A nanobody against a helix of a bacterial DUF2249 protein

A leucine near the end of a helix sits in the middle of this site, with a tyrosine and a methionine beside it and a short loop just beyond. The target is a bacterial DUF2249 domain-containing protein, possibly shown here as a single domain, and the binder is a nanobody. Every structure and outcome below is a computed prediction, and none comes from the lab.

Target sequence: MQTYAKVINVPDFPPKEKHPTIFNGFDELASGEMMMIVNDHDPRPLLYQFMLERPEQFSWEYLEEGPETWKVAISKK

Starting nanobody: QVQLVESGGALVQPGGSLRLSCAASGFSGPIKIVRWYRQAPGKEREWVAGMITGVDFTSYEDSVKGRFTISRDDARNTVYLQMNSLKPEDTAVYYCNVKKKRNYWGQGTQVTVSS

Predicted structure:
Amino acid sequence: MQTYAKVINVPDFPPKEKHPTIFNGFDELASGEMMMIVNDHDPRPLLYQFMLERPEQFSWEYLEEGPETWKVAISKK
Amino acid sequence: QVQLVESGGALVQPGGSLRLSCAASGFSGPIKIVRWYRQAPGKEREWVAGMITGVDFTSYEDSVKGRFTISRDDARNTVYLQMNSLKPEDTAVYYCNVKKKRNYWGQGTQVTVSS
């Protein structure tokens, strides 16, 4: 059973704050914890950013794939 | 047999430009994820720029956006970091990193920005 240490509704943040809010939230997770990202469109570019900036440190799972609401679980390894 | 060799580091004045190269050899198949890191004396190594080749995606650390550009020459199996408008705070050893089944690192190339 998975519980989320953090839930981030991305549209709540100005564009300049989105990356630091998400990545600081991820960095604050303990190993084995996960966070949920809620967005109004496919956050696939965020996956690519994690692949470049936090390699080997996360896993990514789509929980809901739109069309209006997108949810992703990001787990810290 | 896998090797990454960085080159192009030099001493330059503030405002100058450099192009770093990362020559890759010994890899079987295409290189998918490439990153540049840098490490200044007394600091932790930090991510600078990265590229995911299959989806034509690049990303940059905020302090280098608009000044640095990562690119690739598939024919030469070489990745580049074009660095413009260099500042003293860009002084560091620059490393390229390639991810296949595991991470591969070069030995680094020194960039010094000083008058």
């Amino acid at each position: 059973m998975q519980t989320y240490a953090k839930v981030i509704n991305v549209p709540d943040f100005p564009p300049k704050e989105k990356h630091p809010t998400i990545f600081n939230g991820f960095d604050e997770l303990a190993s084995g914890e996960m966070m949920m990202i809620v967005n109004d469109h496919d956050p696939r570019p965020l996956l690519y950013q994690f692949m470049l900036e936090r390699p080997e440190q996360f896993s990514w799972e789509y929980l809901e794939e739109g069309p209006e609401t997108w949810k992703v679980a990001i787990s810290k390894k | 047999q896998v090797q990454l060799v960085e080159s192009g580091g030099a001493l330059v004045q503030p405002g100058g430009s450099l192009r770093l190269s990362c020559a890759a050899s010994g890899f079987s198949g295409p290189i998918k994820i490439v990153r540049w890191y840098r490490q200044a004396p007394g600091k932790e190594r930090e991510w600078v720029a990265g590229m995911i080749t299959g989806v034509d995606f690049t990303s940059y650390e905020d302090s280098v956006k608009g000044r640095f550009t990562i690119s690739r020459d598939d024919a030469r199996n070489t990745v580049y970091l074009q660095m413009n408008s260099l500042k003293p705070e860009d002084t560091a050893v620059y490393y390229c990193n390639v991810k296949k089944k595991r991470n591969y690192w070069g030995q680094g190339t020194q960039v010094t920005v000083s008058s």

Numbering runs sequentially along each chain and follows no antibody scheme. The target's helix presents P45, Y48, Q49, M51, L52 and E53, and the loop adds P55 and E56. At the start, the binder's R35 in CDR1 and W47 in the framework both rest on target L52 and hydrogen-bond to the backbone there. Binder I52, V55 and F57 in CDR2 gather around target Y48, and binder K99 in CDR3 forms a salt bridge with target E56. Each trial makes one or two swaps in the template, the best design so far.

Trial 1 makes I52Y and S59Y in CDR2, and the predicted consequence for complex formation is a large loss. In the template, binder I52 lies against target Y48, M51 and L52, while binder S59 grazes target Q49, L52 and E53. The variant has no reliable placement on the target. Two added rings could crowd the helix, but either might be responsible. The template stays.

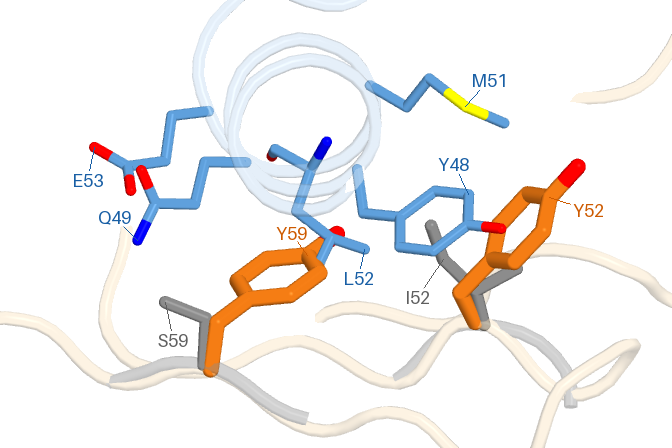
I52Y and S59Y laid onto the template's pose near target Y48, Q49, M51, L52 and E53, with old side chains gray, new ones orange and target residues blue. Dashes in these pictures mark polar contacts in a single prediction; only those that persist from model to model count as bonds in the text.

Trial 2 makes T53M in CDR2, and the variant is predicted to bind about as well as the template. Neither threonine nor methionine keeps a steady contact with the target, so the extra hydrophobic length apparently has nothing to engage. The swap is not kept.

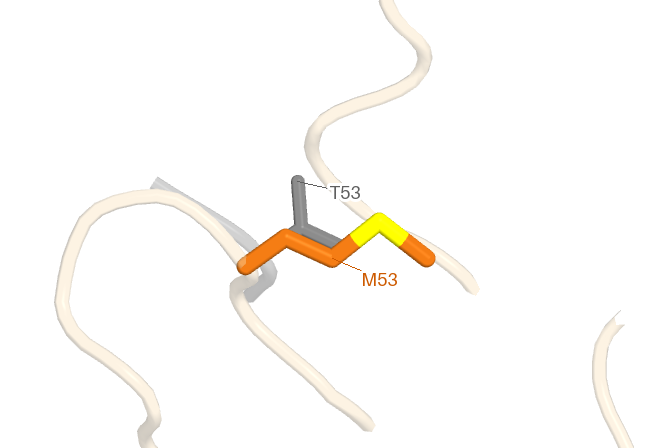
T53M, with no target residue close enough to draw.

Trial 3 makes I33P and R35W in CDR1, after which predicted binding remains comparable. Binder P33 brushes target M51 and L52, as the isoleucine does. Binder W35 keeps the arginine's packing on target L52 and P55 and its hydrogen bond to the L52 backbone, but drops the bond to the M51 backbone. Binder W47 also loses its hold on target L52, and binder I52 comes off target Y48. These losses bring no evident penalty, which the contacts do not explain. Neither swap is kept.

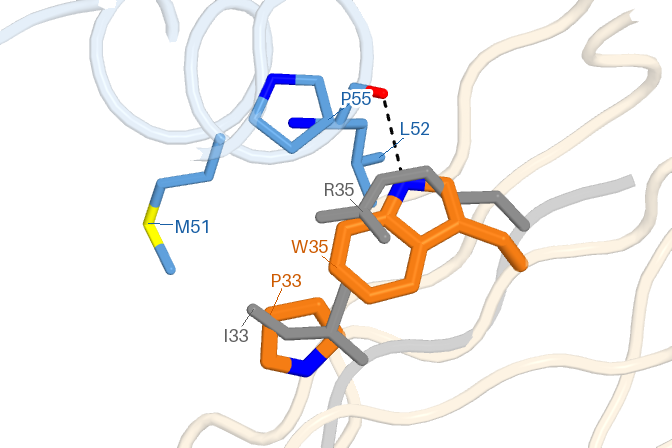
R35W and I33P beside target M51, L52 and P55.

Trial 4 makes G50Y in CDR2, and the modelled interface is far worse than the template's. Binder G50 only just reaches target L52, and with tyrosine there the complex has no dependable pose. A glycine with little contact can still matter, because its lack of a side chain may leave room for the target's leucine. The glycine stays.

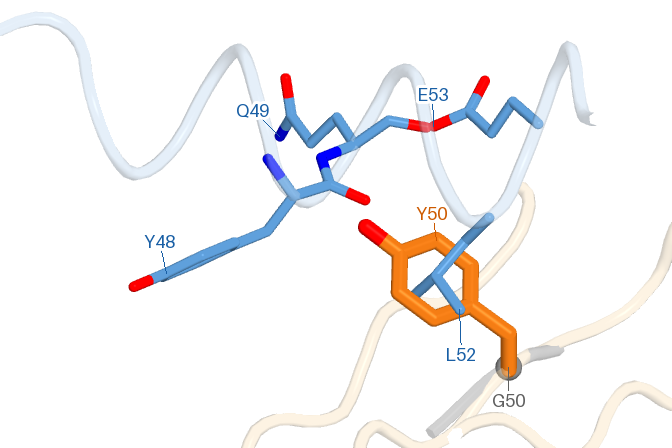
G50Y laid onto the template's pose near target Y48, Q49, L52 and E53.

Trial 5 pairs I33F in CDR1 with G50P in CDR2, and the predicted effect on the complex is a severe loss. Both original residues lightly touch target L52, and binder I33 also brushes target M51. The variant finds no convincing pose. Proline restricts the backbone and phenylalanine adds bulk, so either could disturb the fit. Both swaps are dropped.

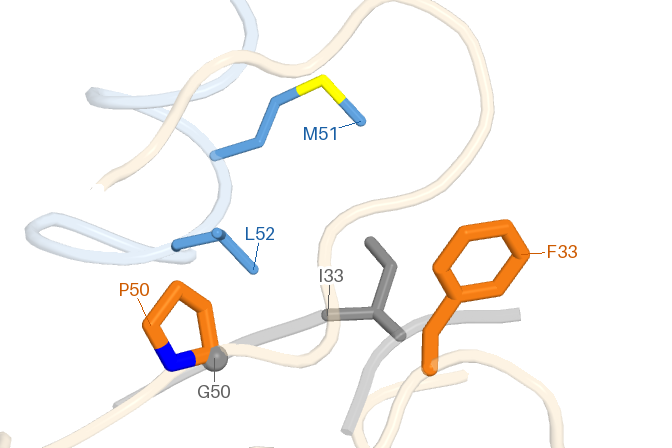
I33F and G50P laid onto the template's pose beside target M51 and L52.

Trial 6 makes K99Q and N103Y in CDR3, and the variant is predicted to bind better. Binder K99 gives up its packing and salt bridge with target E56, leaving a glutamine that skims target P55. Binder N103 only grazes target E56, whereas the tyrosine lies against both P55 and E56. A ring suits the nonpolar face of a proline, and an exposed salt bridge is often worth little, but the two effects cannot be separated here. This variant becomes the template.

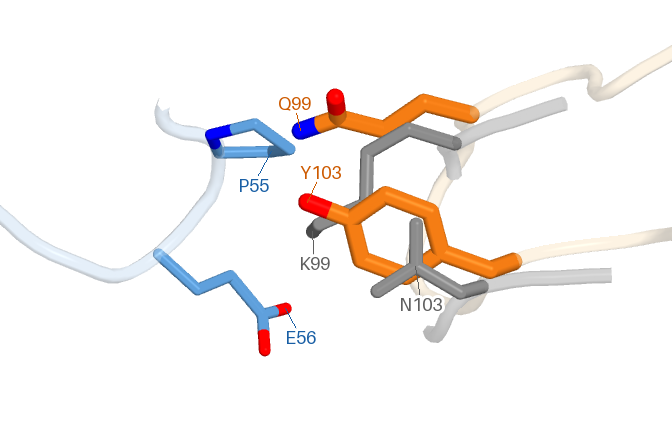
N103Y and K99Q beside target P55 and E56.

Trial 7 makes I52Q and F57D in CDR2, and predicted binding deteriorates sharply. In the template, binder I52 covers target Y48, M51 and L52, and binder F57 spans target P45, Y48, Q49 and L52. With an amide and a carboxylate in their places, no trustworthy pose emerges. Polar groups are costly to bury against such a hydrophobic surface, which is a plausible cause, though neither swap is isolated. The template stays.

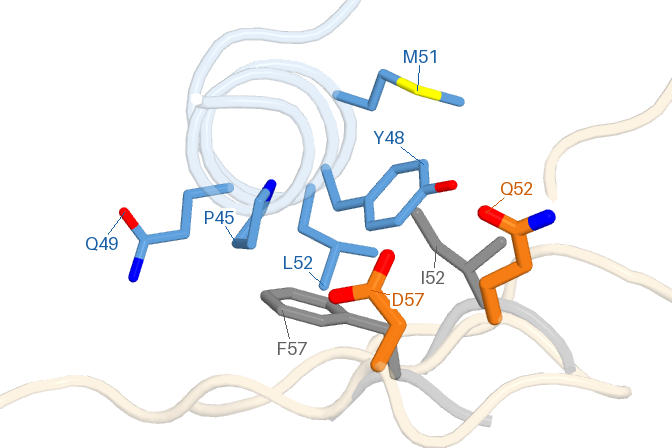
I52Q and F57D laid onto the template's pose near target P45, Y48, Q49, M51 and L52.

Trial 8 makes I52M and V55S in CDR2, giving a modelled interface worse than the template's. The binder's new M52 reaches the same target residues as the isoleucine, but S55 loses the valine's contact with target Y48. Binder F57 also slips off target P45, and binder R35 stops packing against target L52. A new hydrogen bond from binder S59 to target E53 apparently does not compensate. Thinner hydrophobic cover on the helix may explain the result, and neither swap is kept.

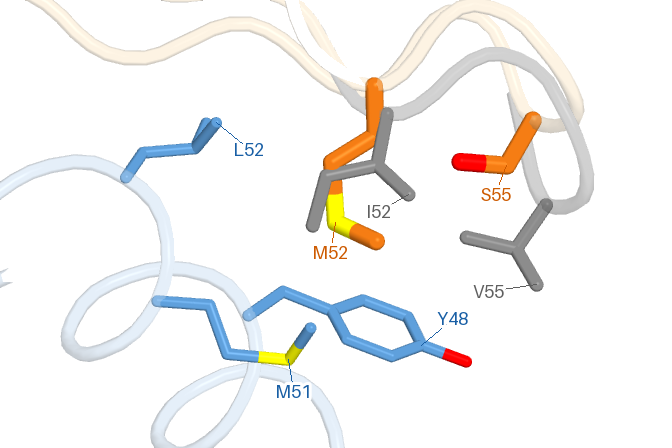
I52M and V55S beside target Y48, M51 and L52.

Trial 9 pairs I33T in CDR1 with F57L in CDR2, and the computed result for complex formation is a heavy loss. Binder I33 makes only light contact in the template, while binder F57 stretches along the helix from target P45 to L52. The variant cannot be placed with confidence. Leucine is hydrophobic but may lack the ring's broad, flat surface, although the threonine could also contribute. Both swaps are dropped.

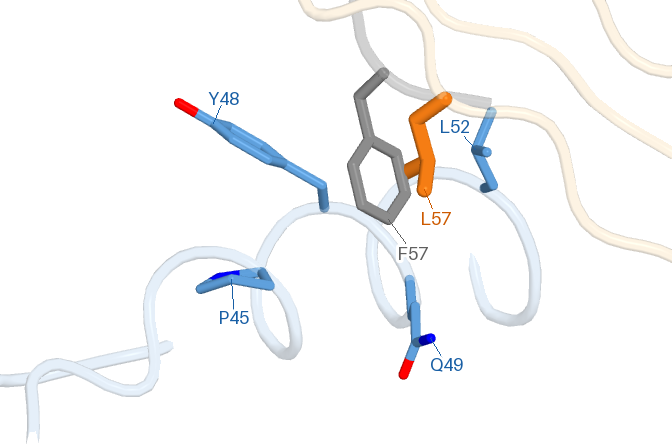
F57L beside target P45, Y48, Q49 and L52.

Trial 10 makes G50L in CDR2, and the variant is predicted to bind far worse. The glycine's light contact with target L52 gives way to a complex with no reliable pose. Tyrosine and leucine now give the same result as single swaps at binder position 50, which suggests too little room for a bulky side chain, aromatic or aliphatic. The glycine stays.

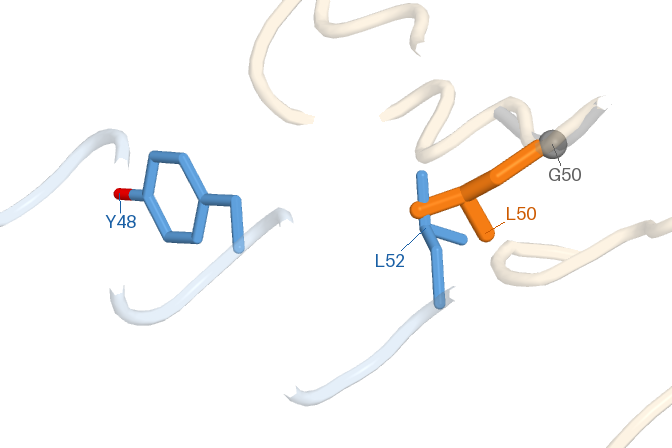
G50L laid onto the template's pose near target Y48 and L52.

Trial 11 pairs I33Y in CDR1 with M51N in CDR2, after which predicted binding declines. In the template, binder I33 and M51 both brush target L52. The variant docks differently, with binder Y33 against target F13 and T21 and binder N51 grazing target E17. These contacts belong to another arrangement, so they say little about how either swap would fit the original site. The template stays.

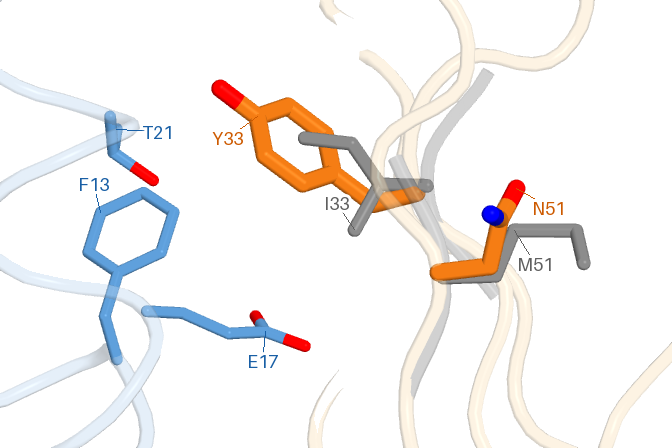
I33Y and M51N near target F13, E17 and T21, with the old binder laid onto the variant's pose.

Trial 12 makes R35I in CDR1, and the modelled interface is about equal to the template's. Isoleucine cannot form the arginine's hydrogen bonds to the backbone of target M51 and L52, but it still packs against target L52 and P55. Nonpolar contact therefore seems able to stand in for the charge and the hydrogen bonds. The swap is not kept.

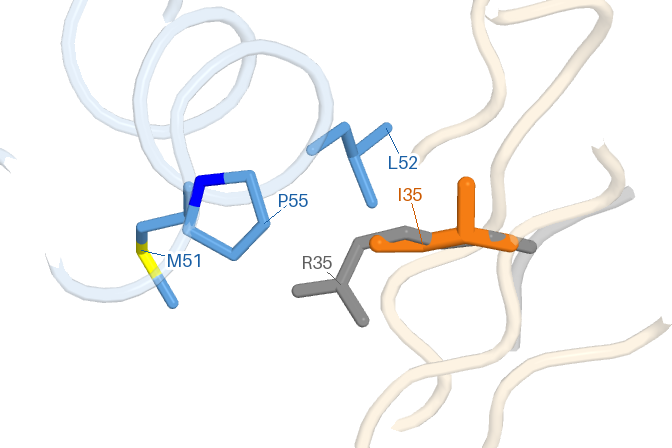
R35I beside target M51, L52 and P55.

Trial 13 makes S28T in CDR1, with no real difference predicted for complex formation. Neither residue holds a steady contact with the target, so the added methyl group presumably has little to act on. The template stays.

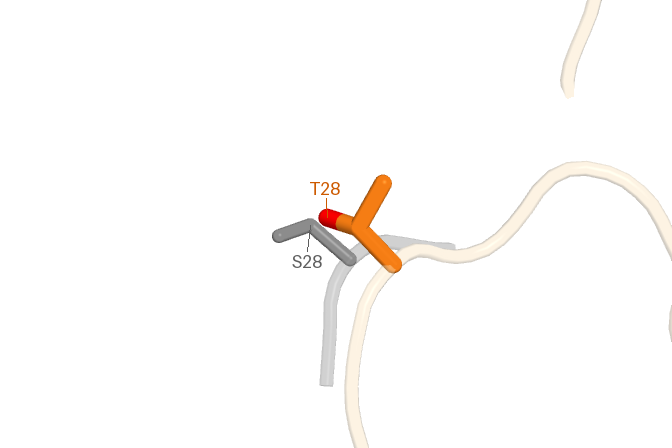
S28T, with no target residue near enough to show.

Trial 14 makes R35T in CDR1, and the variant is predicted to bind worse. Binder T35 loses the arginine's backbone hydrogen bonds and its contact with target P55, and only skims target L52. Isoleucine lacks those bonds too without an evident cost, so the lost packing is the likelier cause. Arginine, tryptophan and isoleucine all reach both L52 and P55, while threonine seems too small. The arginine stays.

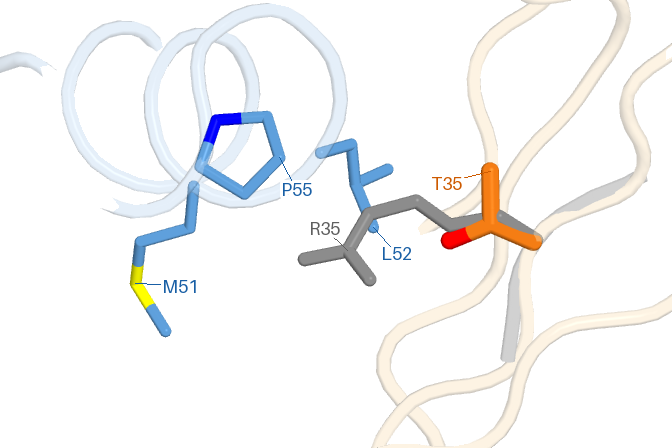
R35T beside target M51, L52 and P55.

Trial 15 makes T53M and G54K in CDR2, and predicted binding improves. Neither position contacts the target steadily before or after, but binder I33 now packs against target M51. T53M alone is neutral on the starting design, which points to G54K or the combination without settling the matter. A shift in loop shape could bring I33 closer, though the contacts offer no direct explanation. Both swaps enter the template.

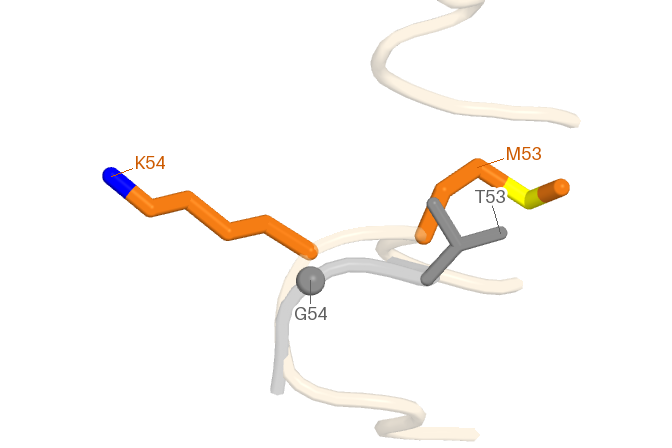
T53M and G54K, with no target residue close enough to draw.

Trial 16 makes Y103I in CDR3, and the modelled interface is better than the template's. The tyrosine lies against target P55 and E56, whereas the isoleucine keeps only E56. A compact hydrophobic side chain may sit more comfortably along the glutamate's nonpolar stem, but the contacts alone do not account for the gain. The ring is evidently unnecessary, and this variant becomes the template.

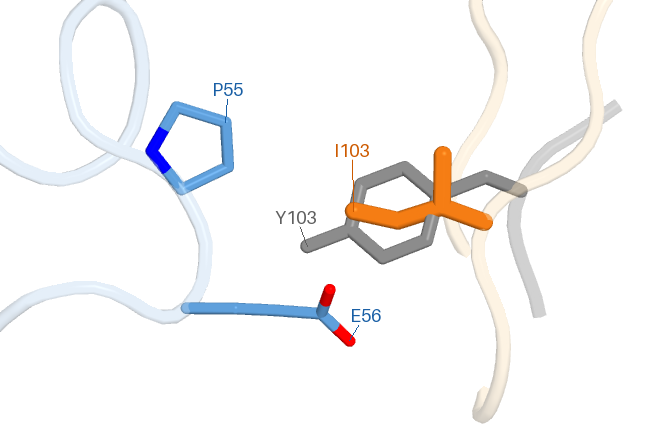
Y103I beside target P55 and E56.

Trial 17 pairs S28T in CDR1 with Q99G in CDR3, and the predicted consequence for the complex is a loss. Binder position 28 remains out of steady contact, and G99 gives up the glutamine's light touch on target P55, although binder I33 gains packing on target L52. Since S28T alone is neutral on an earlier template, Q99G is the likelier cause, perhaps because glycine loosens CDR3. Neither swap is kept.

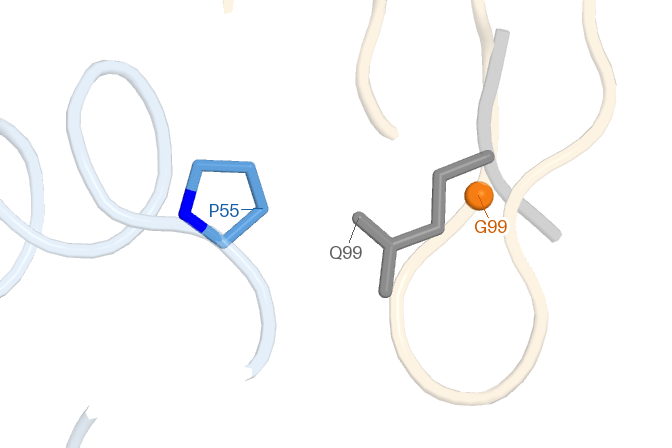
Q99G beside target P55.

The best design overall comes from trial 16 and carries T53M, G54K, K99Q and N103I relative to the start. It is predicted to bind far better than the starting nanobody, and its interface is modelled with confidence.

Final nanobody: QVQLVESGGALVQPGGSLRLSCAASGFSGPIKIVRWYRQAPGKEREWVAGMIMKVDFTSYEDSVKGRFTISRDDARNTVYLQMNSLKPEDTAVYYCNVQKKRIYWGQGTQVTVSS

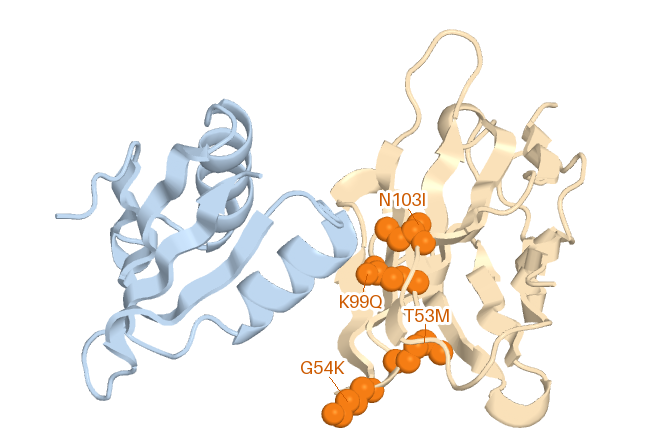
The whole final complex, with the target pale blue, the binder pale orange and the side chains that differ from the start as orange spheres.

For this target, the predictions favor close hydrophobic cover over its Y48, M51 and L52. Binder I52, V55 and F57 supply much of it, with I33 on target M51 and W47 on target L52 and E53. The evidence for keeping aliphatic residues at binder positions 52 and 55 and a ring at 57 comes from paired swaps, so it supports the group more firmly than any one member. Binder position 35 needs enough side chain to pack on target L52 and P55, and arginine and isoleucine serve about equally. At the loop, the predictions favor isoleucine at binder position 103 against target E56, alongside glutamine at 99, with no need for the original salt bridge. Binder M53 and K54 are worth keeping as a pair, although their effect appears indirect.

The predictions argue most strongly against bulk at binder position 50, where glycine is the safe choice. They also disfavor polar replacements within the CDR2 hydrophobic cluster, a side chain as small as threonine at position 35 and, less certainly, glycine at position 99.